Client: Which surface does my antibody Fv cover on its target, a BMC domain-containing protein from Chloroflexota?

The target sequence: MKGEQIMARTVGIIESRSLVDLMEATDRASKSADVRFVRYERIGEGRVATVMEGDIANLQIALEAARNGHHENGISTRLLTNVDPGLLGVFGLPGGKPWRW

The starting Fv: VH: DVQLQESGPSLVKPSQTLSLTCSVTGDSVTSRVWSWIRKFPGNRLEYMGYVDISGDPYYNPSLKSRISITRDTSKNQYYLDLNSVTTEDTATYYCANGSLSYWGQGTLVTVSA VL: DIVLTQSPATLSVTPGNSVSLSCRASQSISDGLHWYQQKSHESPRLLIKFASELVSGIPSRFSGSGSGTDFTLSINSVETEDFGMYFCQQDYELPFTFGGGTKLEIK

Predicted complex (target, then binder):
Amino acid sequence: MKGEQIMARTVGIIESRSLVDLMEATDRASKSADVRFVRYERIGEGRVATVMEGDIANLQIALEAARNGHHENGISTRLLTNVDPGLLGVFGLPGGKPWRW
Amino acid sequence: DVQLQESGPSLVKPSQTLSLTCSVTGDSVTSRVWSWIRKFPGNRLEYMGYVDISGDPYYNPSLKSRISITRDTSKNQYYLDLNSVTTEDTATYYCANGSLSYWGQGTLVTVSA
Amino acid sequence: DIVLTQSPATLSVTPGNSVSLSCRASQSISDGLHWYQQKSHESPRLLIKFASELVSGIPSRFSGSGSGTDFTLSINSVETEDFGMYFCQQDYELPFTFGGGTKLEIK
């Protein structure tokens, strides 16, 4: 297997209702495992999200760390495996436009 | 269990730099986003900015050329510097966490000749 | 910047009566609106987060409602310790902003 565009993409999502809580959770995730911050997203209903990529094992560690802060802050996480290359722009992966604050 | 306390001078002369310290106990200054807020006479509140977990600041654009927010991890403190003050900077200054759920007691700073 | 407009500026009430305070945002902020109480010589105290979530330790006579641009803080059966200033605050986007406040005073 080779070809940089064929590798399976696994994406981690950290969601919150608060920008600050999301930034704190994202920092915990980034320090806990070898994962790459992709971008922040505004995902409707007043919610914000961090998009990260990495291998499944590292993302599981990172997402656990994200949840392992102050539970009252409502951090939730999601792991998406086998992300279609055509969807990478939606998550701000190479080829997409990053959303900024 | 998080406690914040502001310290610094209560009187600053125009054109000088207003410098305040926030001492954090019950948590590490590196574990949260930390904010500065001020309240003017007449009850108007203004969010001034924050320092994030990586030590990078955000500044309200209304203050961007005059404000600096920094931290000292060994002292568990973070700081506000506001340059070139005028009497319009007279306010009560608060430190708070990023979500604004924990606040210091506030310190009144008067800018006067 | 998102402007939060609070009304009325002053609300006079007899203890035991109920009141509602208004906060209106200049654009939709979904439920990114929080309510604070500030008494003289004290720091702000968070009462309600995310428009309607009562903070632990706050009396149940306080409640919040609204989404988008129109938000209400309600106090059922006002008590004497409730008099003071009330502020709304948004964290939907930076810079975070506060409303101008409503003073709740004894009639």

Consultant: It covers a helical stretch with exposed Val20 and Met23 and acidic Asp21, Glu24 and Asp27. Around it lie Arg42 on a strand and the loop residues Arg17, Glu45, Gly46 and His70. Numbering is sequential along each chain; binder residues are marked VH or VL, and unmarked ones are the target's. All structures and binding outcomes here are computed predictions, not measurements.

Client: Does the mutant with VL Ser30 to Arg gain or lose affinity?

Consultant: It is predicted to lose affinity. The serine, in CDR-L1, hydrogen-bonds to the backbone of Glu45 and Gly46. With arginine, no reliable pose emerges. Perhaps a long side chain fits poorly so close to the target's backbone.

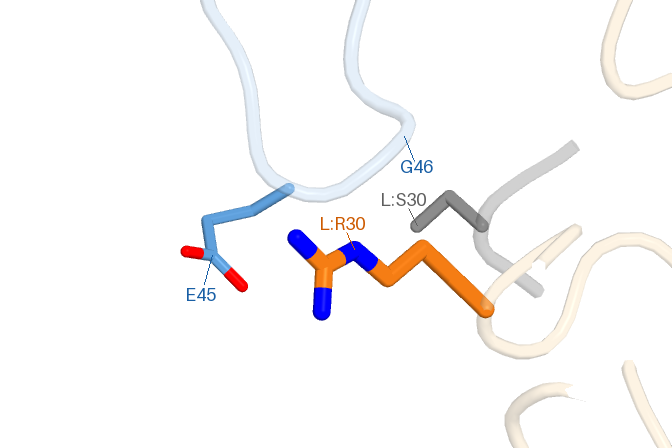
VL Ser30 to Arg near Glu45 and Gly46, with the old side chain gray, the new one orange and target residues blue. Dashes in these pictures mark polar contacts in a single prediction; the text goes by what most predictions agree on, which may be fewer bonds.

Client: Tighter or looser binding after VH Gly98 to Asp?

Consultant: Much looser, by prediction. This CDR-H3 glycine only grazes Val20, and the mutant has no dependable pose. A carboxylate beside a hydrophobic residue on an acidic helix is plausibly unwelcome.

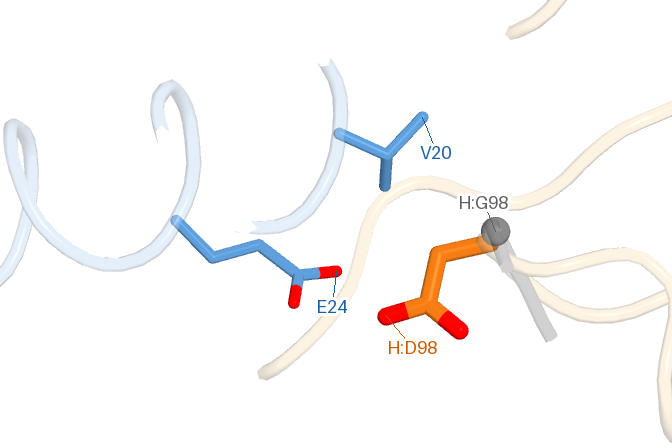
VH Gly98 to Asp, with Val20 and Glu24.

Client: Does VL Phe50 to Leu retain less affinity than the current lead?

Consultant: Yes, far less is predicted. The CDR-L2 ring lies against Arg17, while the leucine mutant cannot be placed with confidence. An aromatic face can stack on arginine's flat, charged end, which leucine presumably cannot imitate.

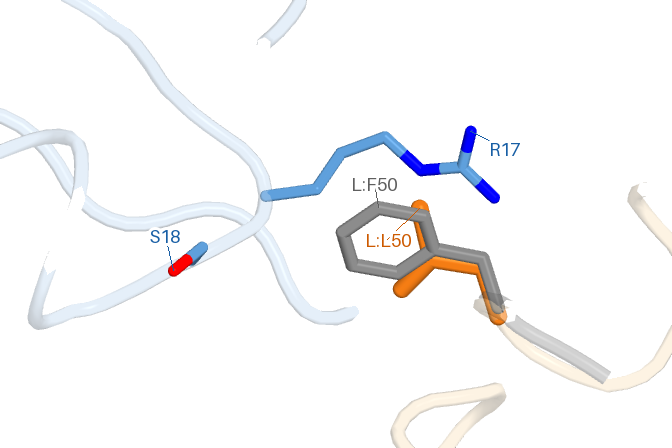
VL Phe50 to Leu laid onto the earlier design's pose, with Arg17 and Ser18.

Client: After VH Arg32 to Ser, does the Fv bind more or less avidly?

Consultant: Far less avidly, the model suggests. This CDR-H1 arginine rests on Glu24 and His70 and hydrogen-bonds to the histidine. Serine leaves the pose uncertain, probably because it lacks the reach and positive charge that suit this spot.

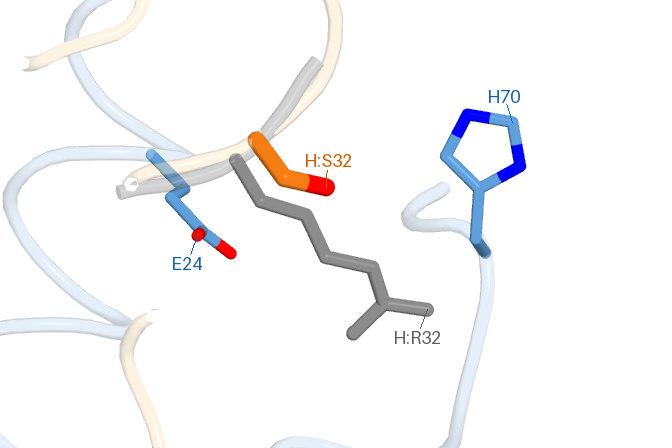
VH Arg32 to Ser, with Glu24 and His70.

Client: Is it correct that VH Ser99 to Arg with VL Tyr92 to Phe outperforms the current lead?

Consultant: Correct, as predicted, and this pair becomes the current lead. In CDR-H3, serine hardly reaches Val20 and Asp21; arginine lies against both and forms a salt bridge with Asp21. In CDR-L3, phenylalanine keeps tyrosine's packing and backbone hydrogen bond with Arg42 and adds contact with Gly46. The salt bridge is an appealing explanation, but this mutant cannot separate the replacements.

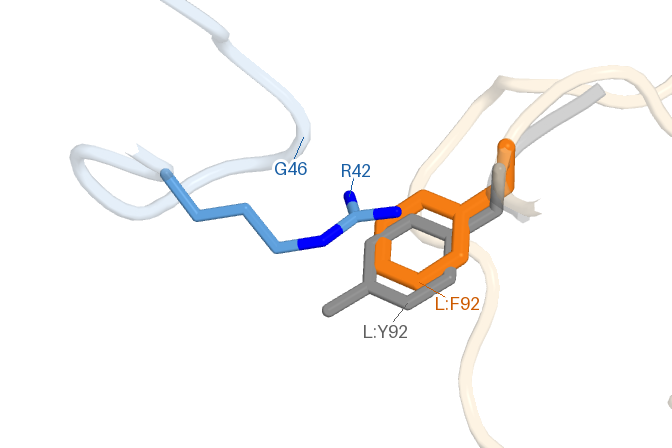
VL Tyr92 to Phe, with Arg42 and Gly46.

Client: Would VH Gly98 to Asp with VL Glu53 to Gln compromise the hold?

Consultant: Yes, severely, in the prediction, and no trustworthy pose remains. The aspartate again replaces the glycine near Val20, while glutamine removes the charge behind a CDR-L2 salt bridge to Arg17. Since the aspartate alone is so damaging in the starting design, the glutamine's share is unknown.

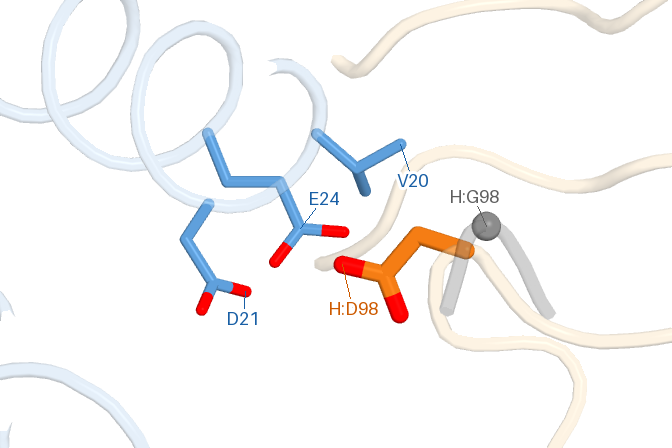
VH Gly98 to Asp laid onto the earlier design's pose, with Val20, Asp21 and Glu24.

Client: Tell me whether VL Gly32 to Ile gains or loses affinity.

Consultant: It gains predicted affinity and is carried forward. This CDR-L1 glycine has no lasting target contact, whereas isoleucine nestles against Arg17 and Gly46, apparently filling vacant space. Elsewhere, VH Ile53 picks up Met23, and VH Arg99 gains contact with Ser18 as VL Phe50 loses it.

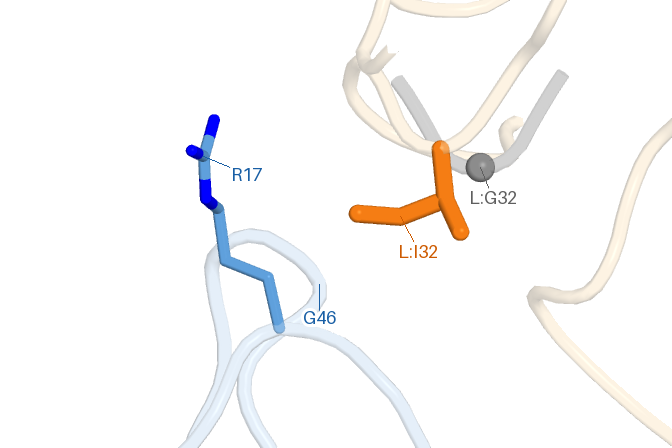
VL Gly32 to Ile, with Arg17 and Gly46.

Client: Is binding tighter or looser with VL Ser30 to Asp?

Consultant: Looser, as modelled. Serine here rests against Glu45; aspartate also touches Gly46 and hydrogen-bonds to its backbone. However, VL Ile32 loses Arg17, VL Phe92 loses Gly46 and VH Ile53 loses Met23. The local gain seems to cost packing elsewhere.

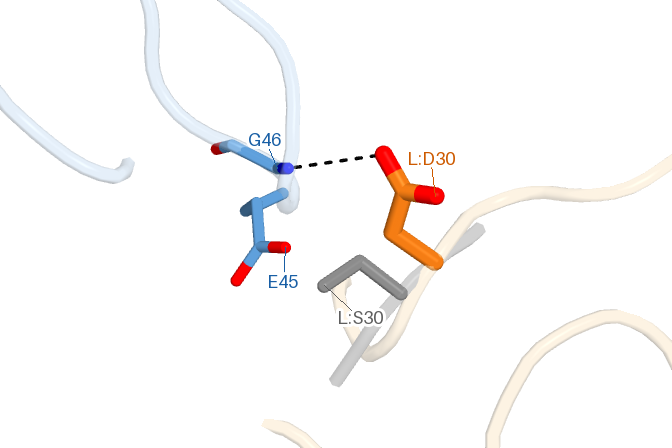
VL Ser30 to Asp, with Glu45 and Gly46.

Client: Does VH Arg99 to Asn retain less affinity than the current lead?

Consultant: Yes, it is expected to retain less. Arginine spans Ser18, Val20 and Asp21, while asparagine offers only a hydrogen bond to Asp21 in place of the salt bridge. Length and charge probably both contribute.

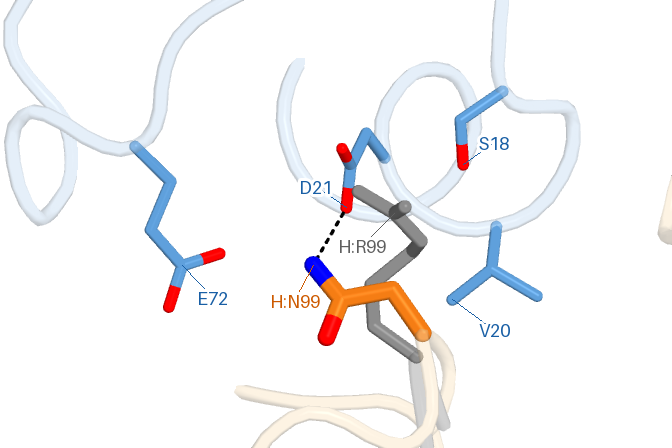
VH Arg99 to Asn, with Ser18, Val20, Asp21 and Glu72.

Client: More or less avid binding after VH Ile53 to Arg with VL Ser30 to Asp?

Consultant: Apparently neither; predicted binding is about unchanged, so the current lead stays. In CDR-H2, arginine gives up Met23, keeps Glu24 and forms a salt bridge with Asp27, to which VH Ser54 now hydrogen-bonds. It also approaches the like charges of Arg28 and Lys31. The aspartate again bonds to Gly46's backbone as VL Phe92 loses that residue. The arginine may be offsetting the aspartate's cost.

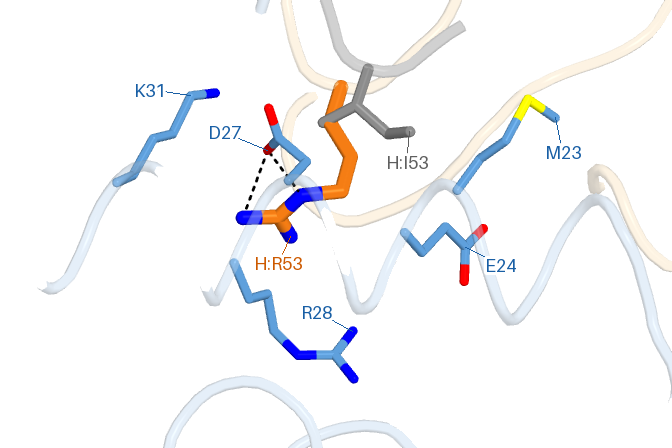
VH Ile53 to Arg, with Met23, Glu24, Asp27, Arg28 and Lys31.

Client: Is it correct to say VH Val33 to Phe outperforms the current lead?

Consultant: Incorrect; it is predicted to underperform. This CDR-H1 position keeps its contacts with Glu24, including a backbone hydrogen bond, but trades Val20 for Met23. CDR-H2 gains backbone hydrogen bonds to Asp27, yet VH Asp52 nears that same acid. Packing also disappears between VH Ile53 and Met23, VL Ile32 and Arg17, and VL Phe92 and Gly46. The bulky ring appears to shift the fit.

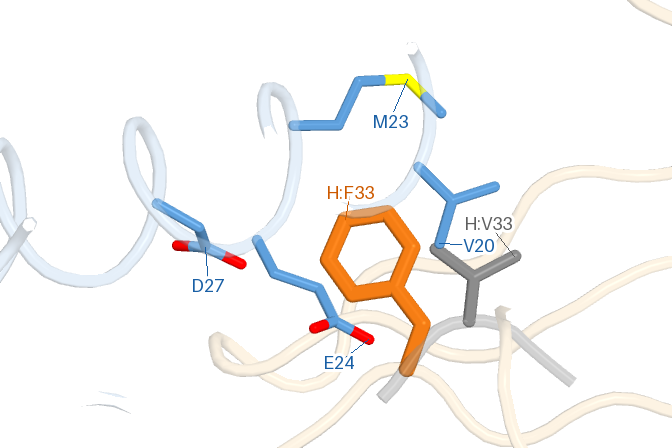
VH Val33 to Phe, with Val20, Met23, Glu24 and Asp27.

Client: Would VH Arg32 to Lys with VH Ser54 to Glu compromise the hold?

Consultant: Unlikely; the modelled hold stays about the same, and neither is kept. Lysine rests on Glu24 as arginine does. The CDR-H2 serine has no stable target contact, while glutamate forms a salt bridge with Lys97, as does VH Asp56. Those bridges bring no net gain, though the two replacements could mask each other.

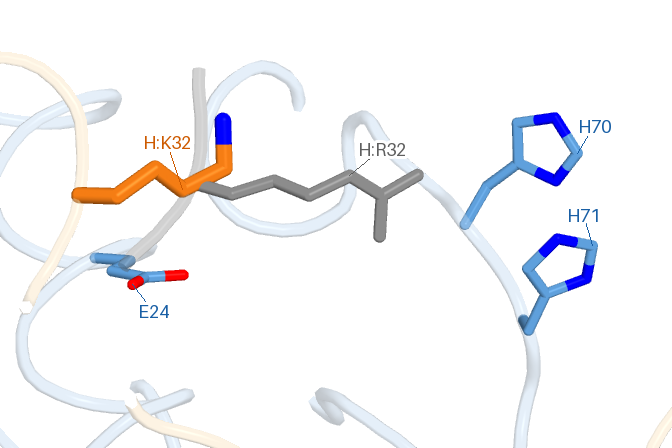
VH Arg32 to Lys, with Glu24, His70 and His71.

Client: Does VH Ile53 to Leu with VH Arg99 to Pro gain or lose affinity?

Consultant: It loses a great deal of predicted affinity. Leucine keeps Glu24 and Asp27 but not Met23. Proline abandons Ser18, Val20 and the Asp21 salt bridge, touching Glu72 instead. VL Lys49 and VL Phe50 reach Asn73, while VL Ile32 loses Arg17 and VL Phe92 loses Gly46. Given the asparagine result, I suspect the proline, but this pair cannot establish that.

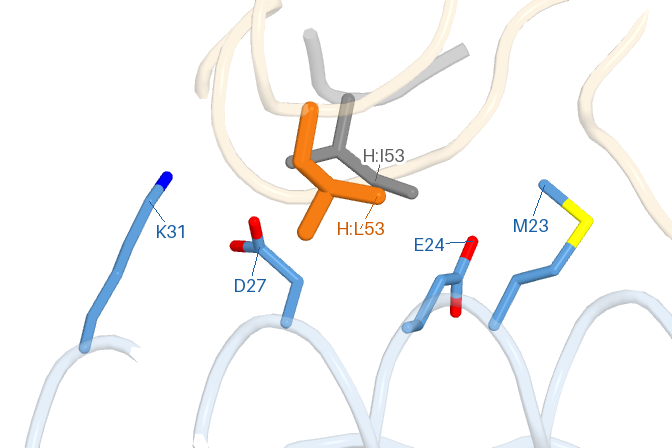
VH Ile53 to Leu, with Met23, Glu24, Asp27 and Lys31.

Client: Tighter or looser after VL Phe92 to Asp?

Consultant: Looser, the prediction says. The backbone hydrogen bond to Arg42 survives and a salt bridge to it appears, but the ring's contact with Gly46 goes. An exposed ion pair may be worth less than aromatic coverage here.

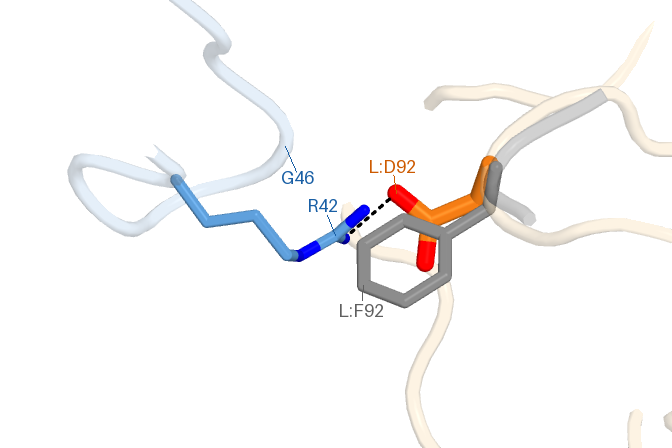
VL Phe92 to Asp, with Arg42 and Gly46.

Client: Does VH Ile53 to Leu alone retain less affinity than the current lead?

Consultant: No, it is predicted to hold more, and becomes the current lead. Leucine stays against Glu24 and Asp27 and drops Met23, so the contacts do not explain the gain. It does point to proline as the trouble in the earlier pair.

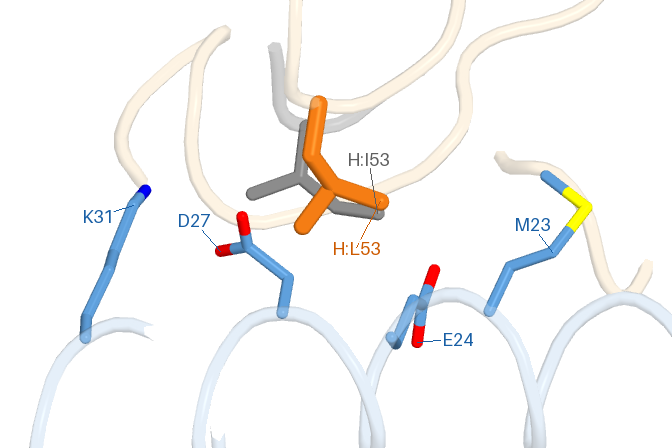
VH Ile53 to Leu, with Met23, Glu24, Asp27 and Lys31.

Client: After VL Leu94 to Val, is binding more or less avid?

Consultant: Neither, it seems; computed binding is about level, and leucine stays. This CDR-L3 leucine just brushes Leu19, whereas valine meets the target's Trp99. One peripheral hydrophobic contact may be as good as the other.

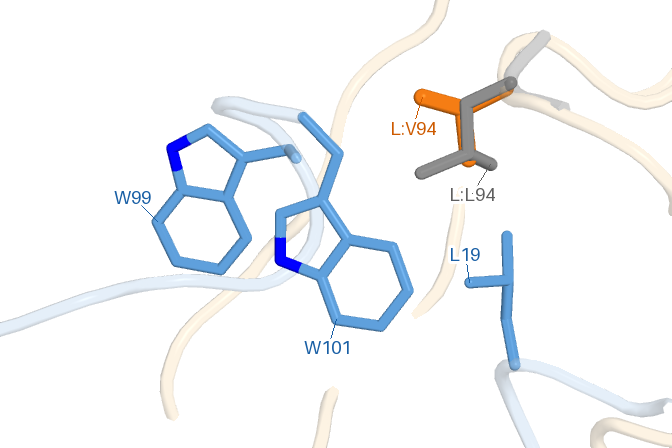
VL Leu94 to Val, with the target's Leu19, Trp99 and Trp101.

Client: Is it correct that VL Ser30 to Glu outperforms the current lead?

Consultant: Incorrect; its predicted binding is weaker. Glutamate extends serine's packing and hydrogen bonding from Glu45 to Gly46. VL Phe92 gains Arg42 packing but loses Gly46, and VL Ile32 loses Arg17. With arginine and aspartate also unfavorable alone, this position seems to prefer a small, neutral residue over either charge.

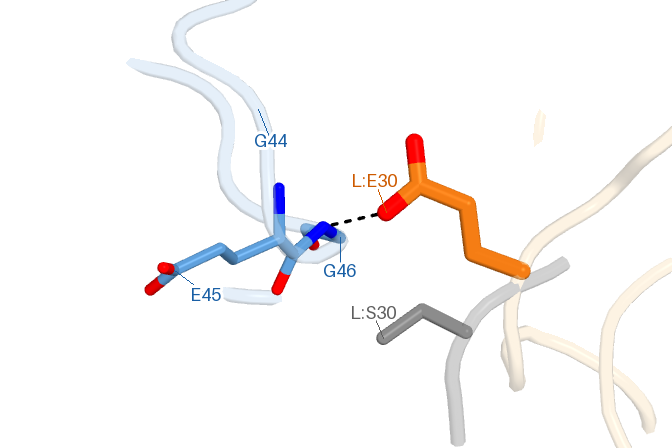
VL Ser30 to Glu, with Gly44, Glu45 and Gly46.

Client: Would VL Phe92 to Tyr compromise the hold?

Consultant: Unlikely; the predicted hold is about the same, and phenylalanine stays. Tyrosine keeps the Arg42 backbone hydrogen bond and Gly46 contact, and also leans on Arg42. The hydroxyl seems to matter little, which suggests VH Arg99 supplied most of their earlier joint gain.

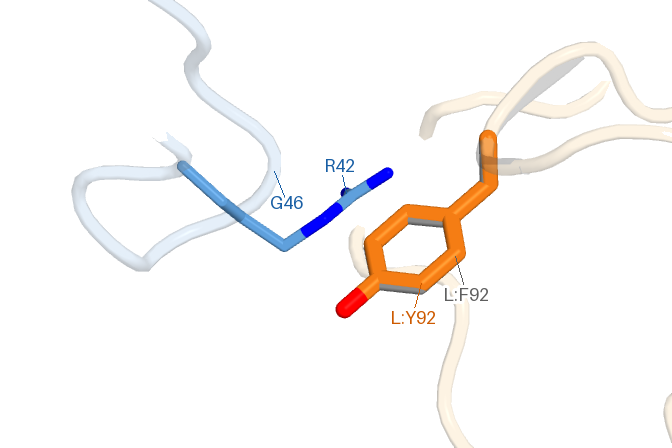
VL Phe92 to Tyr, with Arg42 and Gly46.

Client: Which design comes out best overall?

Consultant: The one combining VH Ile53 to Leu, VH Ser99 to Arg, VL Gly32 to Ile and VL Tyr92 to Phe. It is predicted to bind far better than the start, with a confidently modelled interface.

Its sequences: VH: DVQLQESGPSLVKPSQTLSLTCSVTGDSVTSRVWSWIRKFPGNRLEYMGYVDLSGDPYYNPSLKSRISITRDTSKNQYYLDLNSVTTEDTATYYCANGRLSYWGQGTLVTVSA VL: DIVLTQSPATLSVTPGNSVSLSCRASQSISDILHWYQQKSHESPRLLIKFASELVSGIPSRFSGSGSGTDFTLSINSVETEDFGMYFCQQDFELPFTFGGGTKLEIK

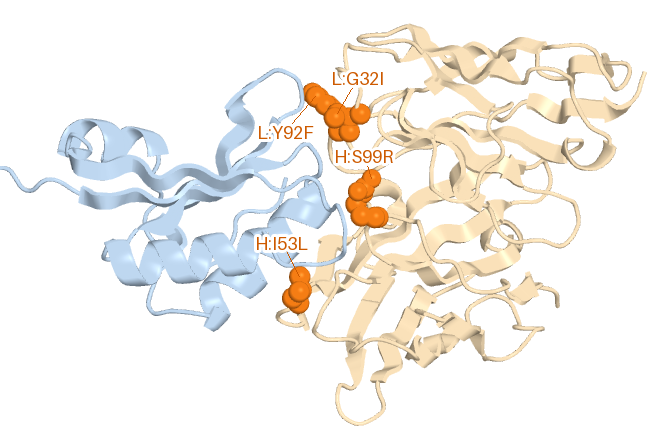
The whole final complex, target pale blue and binder pale orange, with side chains that differ from the start as orange spheres.

Client: So what does this target want from a binder?

Consultant: Along the acidic helix, the predictions favor long, positive side chains: VH Arg99 at Asp21 and VH Arg32 at Glu24, where lysine may also serve. They favor modest aliphatic residues at VH Val33 and VH Leu53, with VH Tyr50 covering Met23 and VL Phe96 covering Leu19 and Val20.

Around Arg17, they favor the ring of VL Phe50 and the bulk of VL Ile32, flanked by salt bridges from VL Asp31 and VL Glu53, whose individual worth is untested. Near Arg42 and the Glu45 loop, they favor either aromatic tried at VL 92 and a small serine at VL 30.

They disfavor aspartate at VH 98 or VL 92, charge at VL 30, a large ring at VH 33, leucine at VL 50, and short side chains at VH 32 or VH 99. Extra hydrogen bonds or salt bridges tend not to raise predicted affinity when existing packing is lost to make them.